Target, a DUF3293 domain-containing protein: MREITEELWEEYLTARLDVLLPQGDRVELRDCGTEYFGARSAVVLTAWNPMGEEVDLEENERKNAELAMDLAALSVDFLPCIGSSADTSYREAGFIAFDLDEELAIGLLRKYRQLGYYFALGRTIECRLSDSDEKREVKEISTR

Starting nanobody, numbered sequentially along its chain: EVQLVESGGGLVQAGGSLRLSCVASGIIVSRAVIAWYRQPPGNERDWVATIIQDNTSYADSVKGRFTVSRDNAKNTLYLQMNSLEPEDTATYYCWDFFKDIWGQGTLVTVSS

This is the structural model for those sequences.
């Protein structure tokens, strides 16, 4: 089990979360919150780099396609999402899923061996860990 | 090398049909999120359609006339365009969301 350092928390809390809307528009979740999506709750998930360990691109893409199939099988609304570091040197493909039950979200995190996820409601975004009750609020909301 | 290459554009009369292709290299189309955009002459790019897995979404202006499909064996996306109107005149691009890669485009001209 990997310990979560303050440096890793900083990466999670400053990440960009770009969502592709059905209309083709691209929005950053910190800028708009879930109010843009009808004030539904949202969870941002990825299947990339299990346990924070880099794997090759083909495996990441294959696992992420499996995650998309899992979300579709749960009949939740979801959209593509990219999480990236503030300097854009690191990025992961994933999805934002709406009104996804927390127990189901944790089950997916365990299946894909993910350290954490983002939870959003209104303009509040939290980074939550999968194997503890630890969570921290993402406080920066861009005014751009 | 990672790239998207559009083809199949040309001149077509209003009411006609045309099928565009987007051939991918270094991208597995069945695992990708790919969208079609178009840029009318002198205007900005407009979204046309997106495919995620087998789910497709369309701009209101093309719903019922355009269809996206995928051929995984050829690693190719298609945009079938029916009932074309002069307003559909544009350069059409495919775009991979996750990789942020654009094709170079293919020109469609719909004559009245």
């Amino acid at each position: 089990m990997r310990e979560i350092t303050e440096e890793l928390w900083e990466e999670y809390l400053t990440a960009r979360l770009d969502v592709l809307l059905p209309q083709g528009d691209r929005v950053e979740l910190r800028d708009c919150g879930t109010e843009y999506f009808g004030a539904r709750s949202a969870v941002v998930l990825t299947a990339w780099n299990p346990m924070g360990e880099e794997v090759d691109l083909e495996e990441n893409e294959r696992k992420n396609a499996e995650l998309a199939m899992d979300l579709a099988a749960l009949s939740v609304d979801f959209l593509p999402c990219i999480g990236s570091s503030a300097d854009t040197s690191y990025r992961e493909a994933g999805f934002i899923a709406f009104d996804l039950d927390e127990e189901l979200a944790i089950g997916l995190l365990r299946k894909y061996r993910q350290l954490g996820y983002y939870f959003a409601l209104g303009r509040t975004i939290e980074c939550r860990l999968s194997d503890s009750d630890e969570k921290r609020e993402v406080k920066e909301i861009s005014t751009r | 090398e990672v790239q998207l290459v559009e083809s199949g554009g040309g001149l077509v009369q209003a009411g006609g049909s045309l099928r565009l292709s987007c051939v991918a290299s270094g991208i597995i189309v069945s695992r990708a999120v790919i969208a079609w955009y178009r840029q009318p002459p002198g205007n900005e790019r407009d979204w046309v359609a997106t495919i995620i897995q087998d789910n497709t979404s369309y701009a209101d202006s093309v719903k019922g006339r355009f269809t996206v499909s995928r051929d995984n064996a050829k690693n190719t996306l298609y945009l079938q365009m029916n009932s074309l109107e002069p307003e559909d005149t544009a350069t059409y691009y495919c775009w991979d969301f996750f990789k942020d890669i654009w094709g170079q485009g293919t020109l469609v001209t719909v004559s009245s």

Every structure described here, and every gain, loss or tie, was estimated by computation rather than measured.

## Round 1: Lys99 to threonine

The first substitution put threonine in place of Lys99, a binder CDR3 residue that formed a salt bridge with target Glu61. When it was tried, modelled binding dropped. The variant could not be placed reliably on the target, but a short, neutral side chain presumably forfeited the charge pairing. The starting design remained the incumbent.

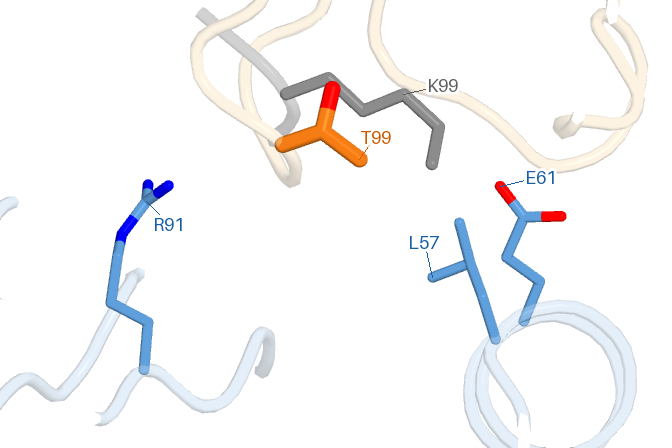
Threonine (orange) in place of Lys99 (gray), with target Leu57, Glu61 and Arg91 (blue). Only one of the repeated predictions is pictured each time, with dashes for its possible hydrogen bonds; some don't hold up in repeat predictions, and the text doesn't count them.

## Round 2: Phe97 to isoleucine

Isoleucine went in place of Phe97 in CDR3, whose ring lay against target Leu20, Arg26, Pro80, Cys81 and Ile82. Were it adopted, the prediction ran, the target would be held more weakly. No dependable geometry emerged, though a smaller, branched side chain probably could not cover this largely nonpolar patch as the flat ring had. Phe97 stayed.

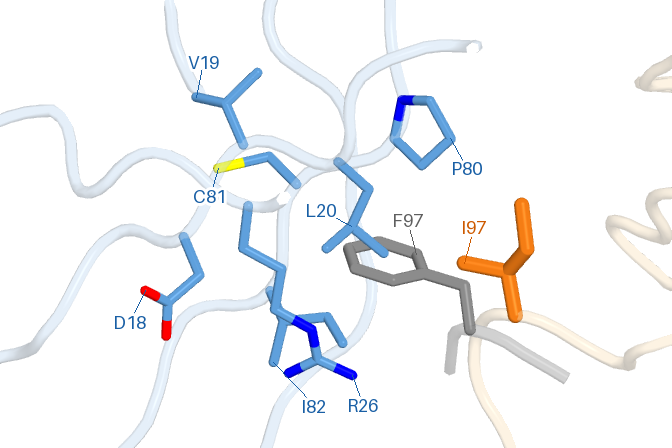
Isoleucine in place of Phe97, with target Leu20, Arg26, Pro80, Cys81 and Ile82.

## Round 3: Arg31 to asparagine

This round placed asparagine in place of Arg31 in CDR1, which rested along the target's helical Glu61, Arg62 and Ala65. With asparagine introduced, binding was expected to stay about the same. Asn31 reached only Ala65, suggesting that arginine's other contacts added little. The incumbent kept Arg31.

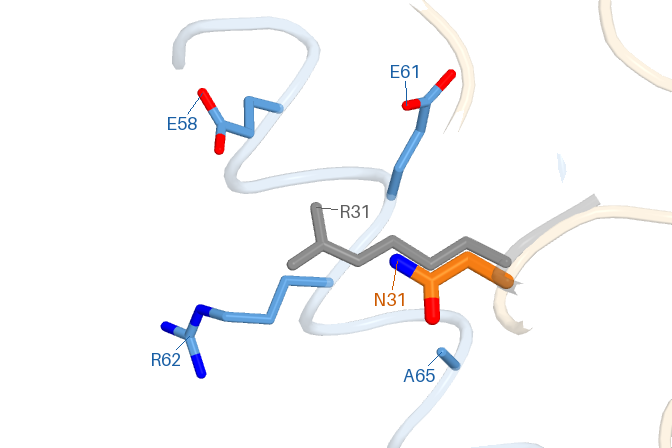
Asparagine in place of Arg31, with target Glu58, Glu61, Arg62 and Ala65.

## Round 4: Phe98 to glutamine

Next came glutamine in place of Phe98, a CDR3 residue that touched target Pro80, Ile82, Ala93 and Phe95 and hydrogen-bonded through its backbone to target Arg91. Predicted binding after this substitution deteriorated. The new contacts were uncertain, but a polar amide was probably a poor replacement for a ring on so hydrophobic a surface. Phe98 was retained.

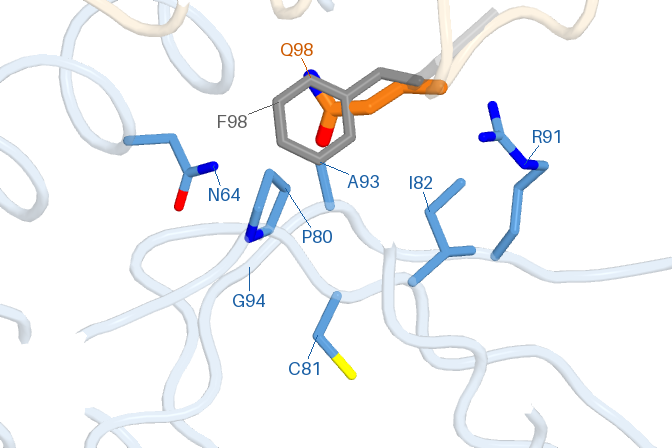
Glutamine in place of Phe98, overlaid on the incumbent's pose, with target Pro80, Ile82, Arg91 and Ala93.

## Round 5: Phe97 to tyrosine

Tyrosine in place of Phe97 added a hydroxyl to the binder ring seated among target Leu20, Arg26 and Pro80 to Ile82. If the binder took it on, its engagement was predicted to be impaired. The variant's position remained unresolved; the site may have lacked room or a hydrogen-bond partner for the hydroxyl. The incumbent stood.

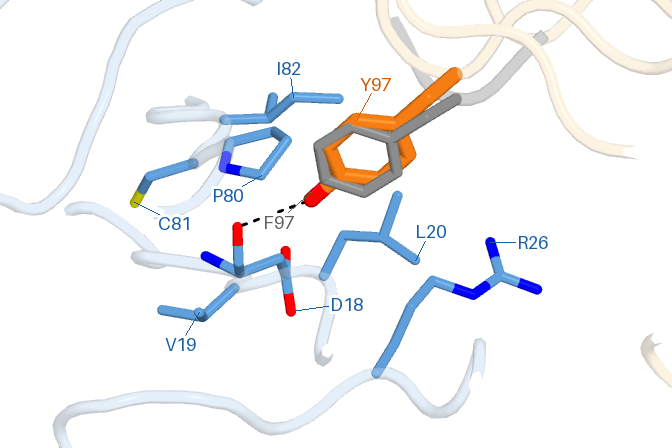
Tyrosine in place of Phe97, with target Asp18, Val19, Leu20, Arg26 and Pro80 to Ile82.

## Round 6: Ile52 to arginine

In CDR2, arginine went in place of Ile52, which leaned on target Pro80. On testing, computed binding fell. There was no trustworthy arrangement to inspect, but a long, charged side chain plausibly suited the nonpolar surroundings of that proline poorly. The substitution was dropped.

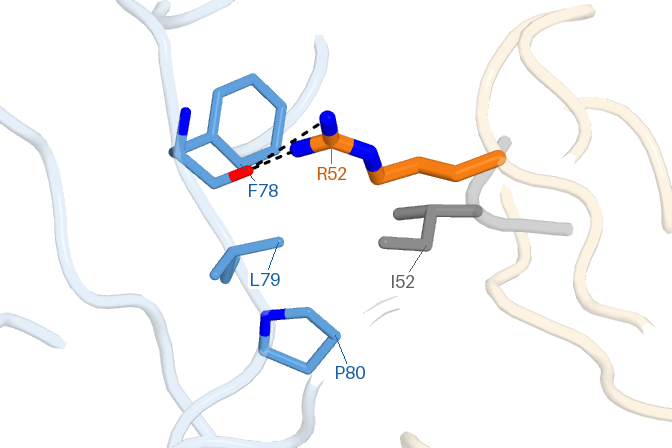
Arginine in place of Ile52, with target Phe78, Leu79 and Pro80.

## Round 7: Ile52 to leucine

Leucine in place of Ile52 moved the branch point of the binder side chain touching target Pro80. Should it be adopted, the model indicated, the target would be held more tightly. Leu52 kept Pro80 and also reached target Phe78 and Phe95, so its shape apparently fitted these strands better while staying hydrophobic. This variant became the incumbent.

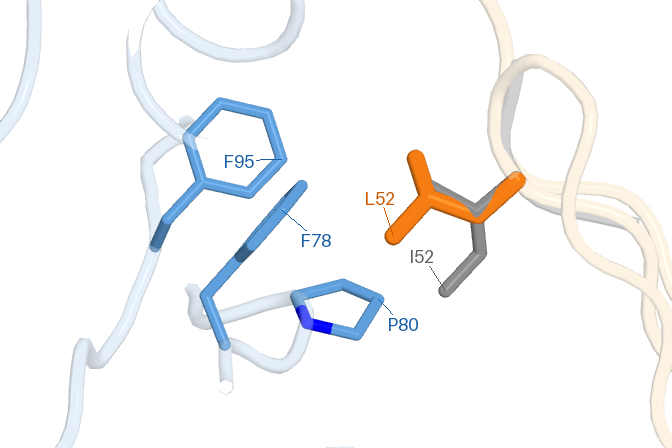
Leucine in place of Ile52, with target Phe78, Pro80 and Phe95.

## Round 8: Phe97 to aspartate

The Leu52 incumbent received aspartate in place of Phe97, the ring covering target Leu20, Arg26 and Pro80 to Ile82. With aspartate introduced, binding was expected to weaken sharply. No credible placement was found. Any attraction to Arg26 was probably outweighed by losing the ring and bringing a charge onto nonpolar residues. Phe97 stayed.

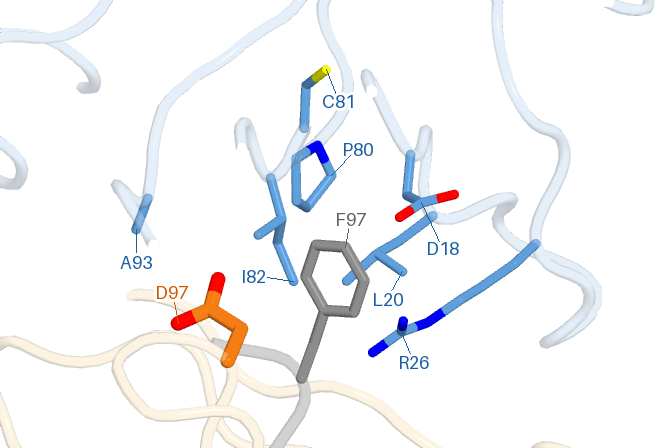
Aspartate in place of Phe97, with target Asp18, Leu20, Arg26, Pro80 and Ile82.

## Round 9: Phe97 to leucine

Leucine in place of Phe97 offered an aliphatic side chain to the same target patch around Leu20 and Ile82. Computed binding afterwards deteriorated greatly. The contacts could not be established, but as with isoleucine, hydrophobicity without the ring's shape seemed insufficient. The incumbent was unchanged.

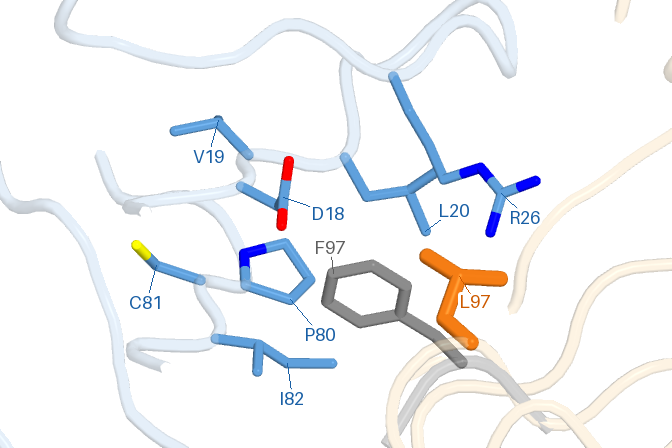
Leucine in place of Phe97, overlaid on the incumbent's pose, with target Leu20, Arg26 and Pro80 to Ile82.

## Round 10: Phe97 to methionine

Methionine in place of Phe97 put a flexible chain where the ring had met target Leu20, Arg26 and Pro80 to Ile82. If the binder took this on, its engagement was predicted to be severely impaired. The bound arrangement was again unclear; flexibility apparently could not make up for a broad, rigid face. Methionine was set aside.

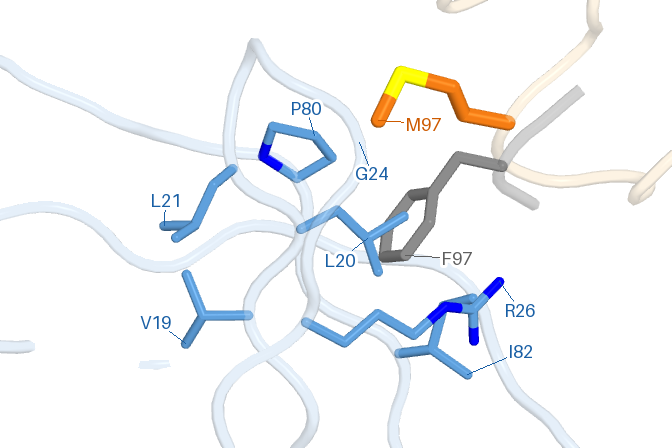
Methionine in place of Phe97, with target Leu20, Arg26, Pro80 and Ile82.

## Round 11: Asp100 to tyrosine

Tyrosine went in place of Asp100, a CDR3 residue that only grazed target Arg26. Once it was tried, modelled binding dropped steeply. The variant gave no reliable complex, and so faint an original contact did not explain the loss. Aspartate may have supported the loop's conformation or complemented the arginine's charge. Asp100 was kept.

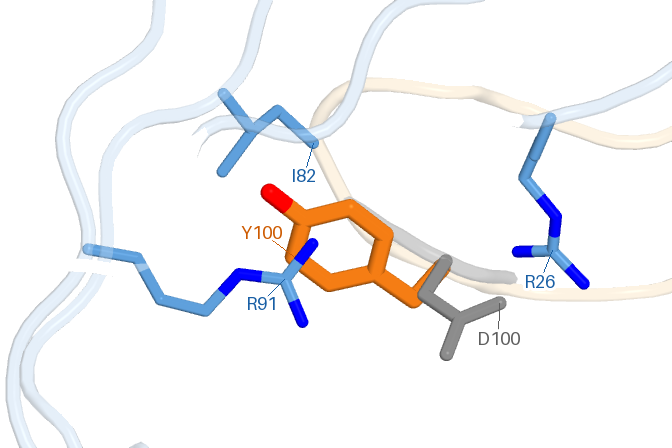
Tyrosine in place of Asp100, overlaid on the incumbent's pose, with target Arg26, Ile82 and Arg91.

## Round 12: Gln53 to leucine

This round put leucine in place of Gln53 in CDR2, which hydrogen-bonded to the backbone of target Ala65 and touched target Ala68. Were leucine adopted, the target would be held more tightly, by the model's estimate. Leu53 gave up the hydrogen bond and settled against target Ala68 and Met69, suggesting that nonpolar contact was worth more on this stretch of helix. The new incumbent carried Leu52 and Leu53.

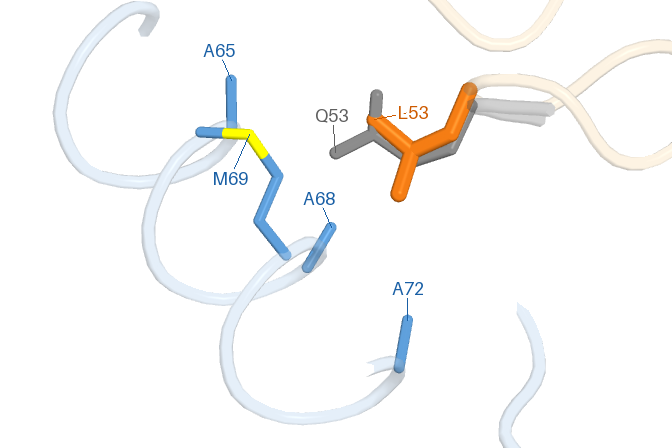
Leucine in place of Gln53, with target Ala65, Ala68, Met69 and Ala72.

## Round 13: Ser57 to tyrosine

Tyrosine went in place of Ser57, a CDR2 residue hydrogen-bonded to the backbone of Pro22 in a target loop. With it introduced, binding was expected to weaken greatly. Tyr57 lay against Pro22 without that bond, and binder Leu52 lost touch with target Phe78 and Phe95. In this version of CDR2, the bulkier residue may have shifted the loop off its seat. The incumbent kept Ser57.

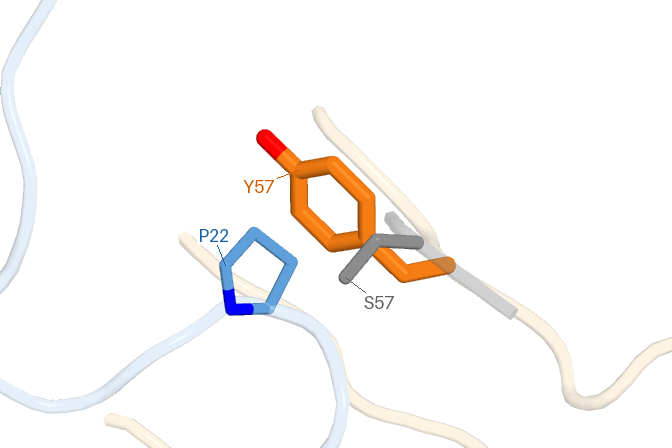
Tyrosine in place of Ser57, with target Pro22.

## Round 14: Asn55 to threonine

Threonine in place of Asn55 altered a CDR2 position that had no persistent contact with the target. Predicted binding after the substitution remained comparable. Thr55 found no lasting partner either, which probably explained the indifference. The incumbent stood.

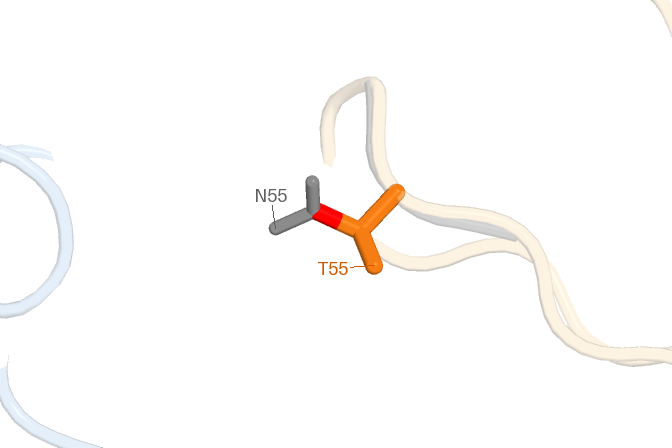
Threonine in place of Asn55, with no target residue near enough to be drawn.

## Round 15: Positions 53, 55, 56 and 57

Four CDR2 substitutions came together: phenylalanine in place of Leu53, threonine in place of Asn55, lysine in place of Thr56 and tyrosine in place of Ser57. Leu53 had touched target Ala68 and Met69, Ser57 had bonded to the backbone of target Pro22, and the other two had no regular partner. If the binder took on all four, its engagement was predicted to be enhanced.

Phe53 spanned target Ala68 and Phe95, while binder Leu52 lost its own contact with Phe95. Tyr57 rested on Pro22, and Thr55 and Lys56 made no sustained contact. The ring at 53 may have compensated for packing lost with Tyr57, which had been costly alone, but no single substitution could be credited. All four were carried forward.

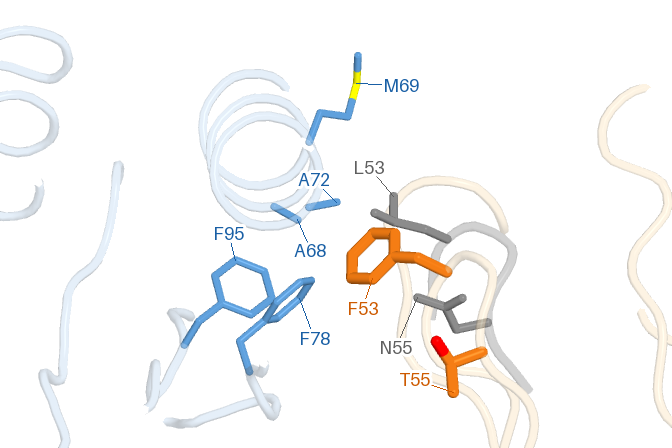
Phenylalanine in place of Leu53 and threonine in place of Asn55, with target Ala68, Met69, Ala72, Phe78 and Phe95.

## The resulting design

The best design overall was: EVQLVESGGGLVQAGGSLRLSCVASGIIVSRAVIAWYRQPPGNERDWVATILFDTKYYADSVKGRFTVSRDNAKNTLYLQMNSLEPEDTATYYCWDFFKDIWGQGTLVTVSS

It differed from the start by Leu52, Phe53, Thr55, Lys56 and Tyr57, all in CDR2. Its predicted binding was far better than the starting nanobody's, with moderate confidence in the modelled interface.

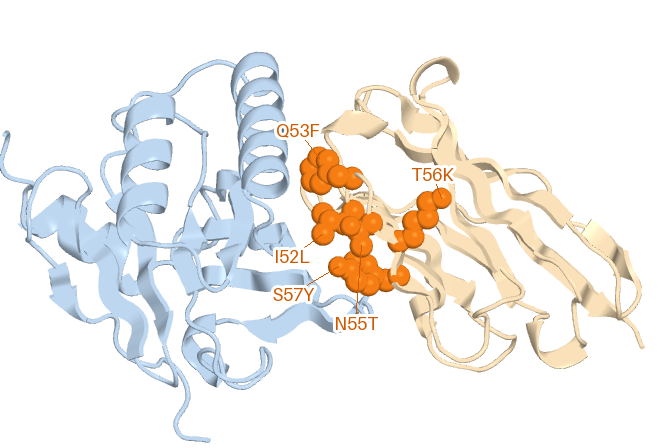
The final complex, with the target pale blue, the binder pale orange and the side chains that differ from the start as orange spheres.

## What the target wanted from a binder

The predictions favored hydrophobic coverage of the target strands around Leu20, Pro80, Ile82 and Phe95, anchored by binder Phe97 and Phe98. Aliphatic, flexible, hydroxylated and acidic replacements all fared worse at 97, as did glutamine at 98. Beside them, the predictions favored keeping binder Lys99, paired with target Glu61, and avoiding tyrosine in place of Asp100.

In CDR2, they favored leucine at 52 over isoleucine or charged arginine, and a hydrophobic residue at 53 facing target Ala68. Position 57 called for the hydrogen-bonding serine unless tyrosine came with the accompanying CDR2 substitutions. Binder positions 31 and 55 tolerated the replacements tried. Binder Val33, Tyr37, Trp47 and Trp95 also contacted the target in both the starting and final models, but were never varied, so their preferences remained unknown.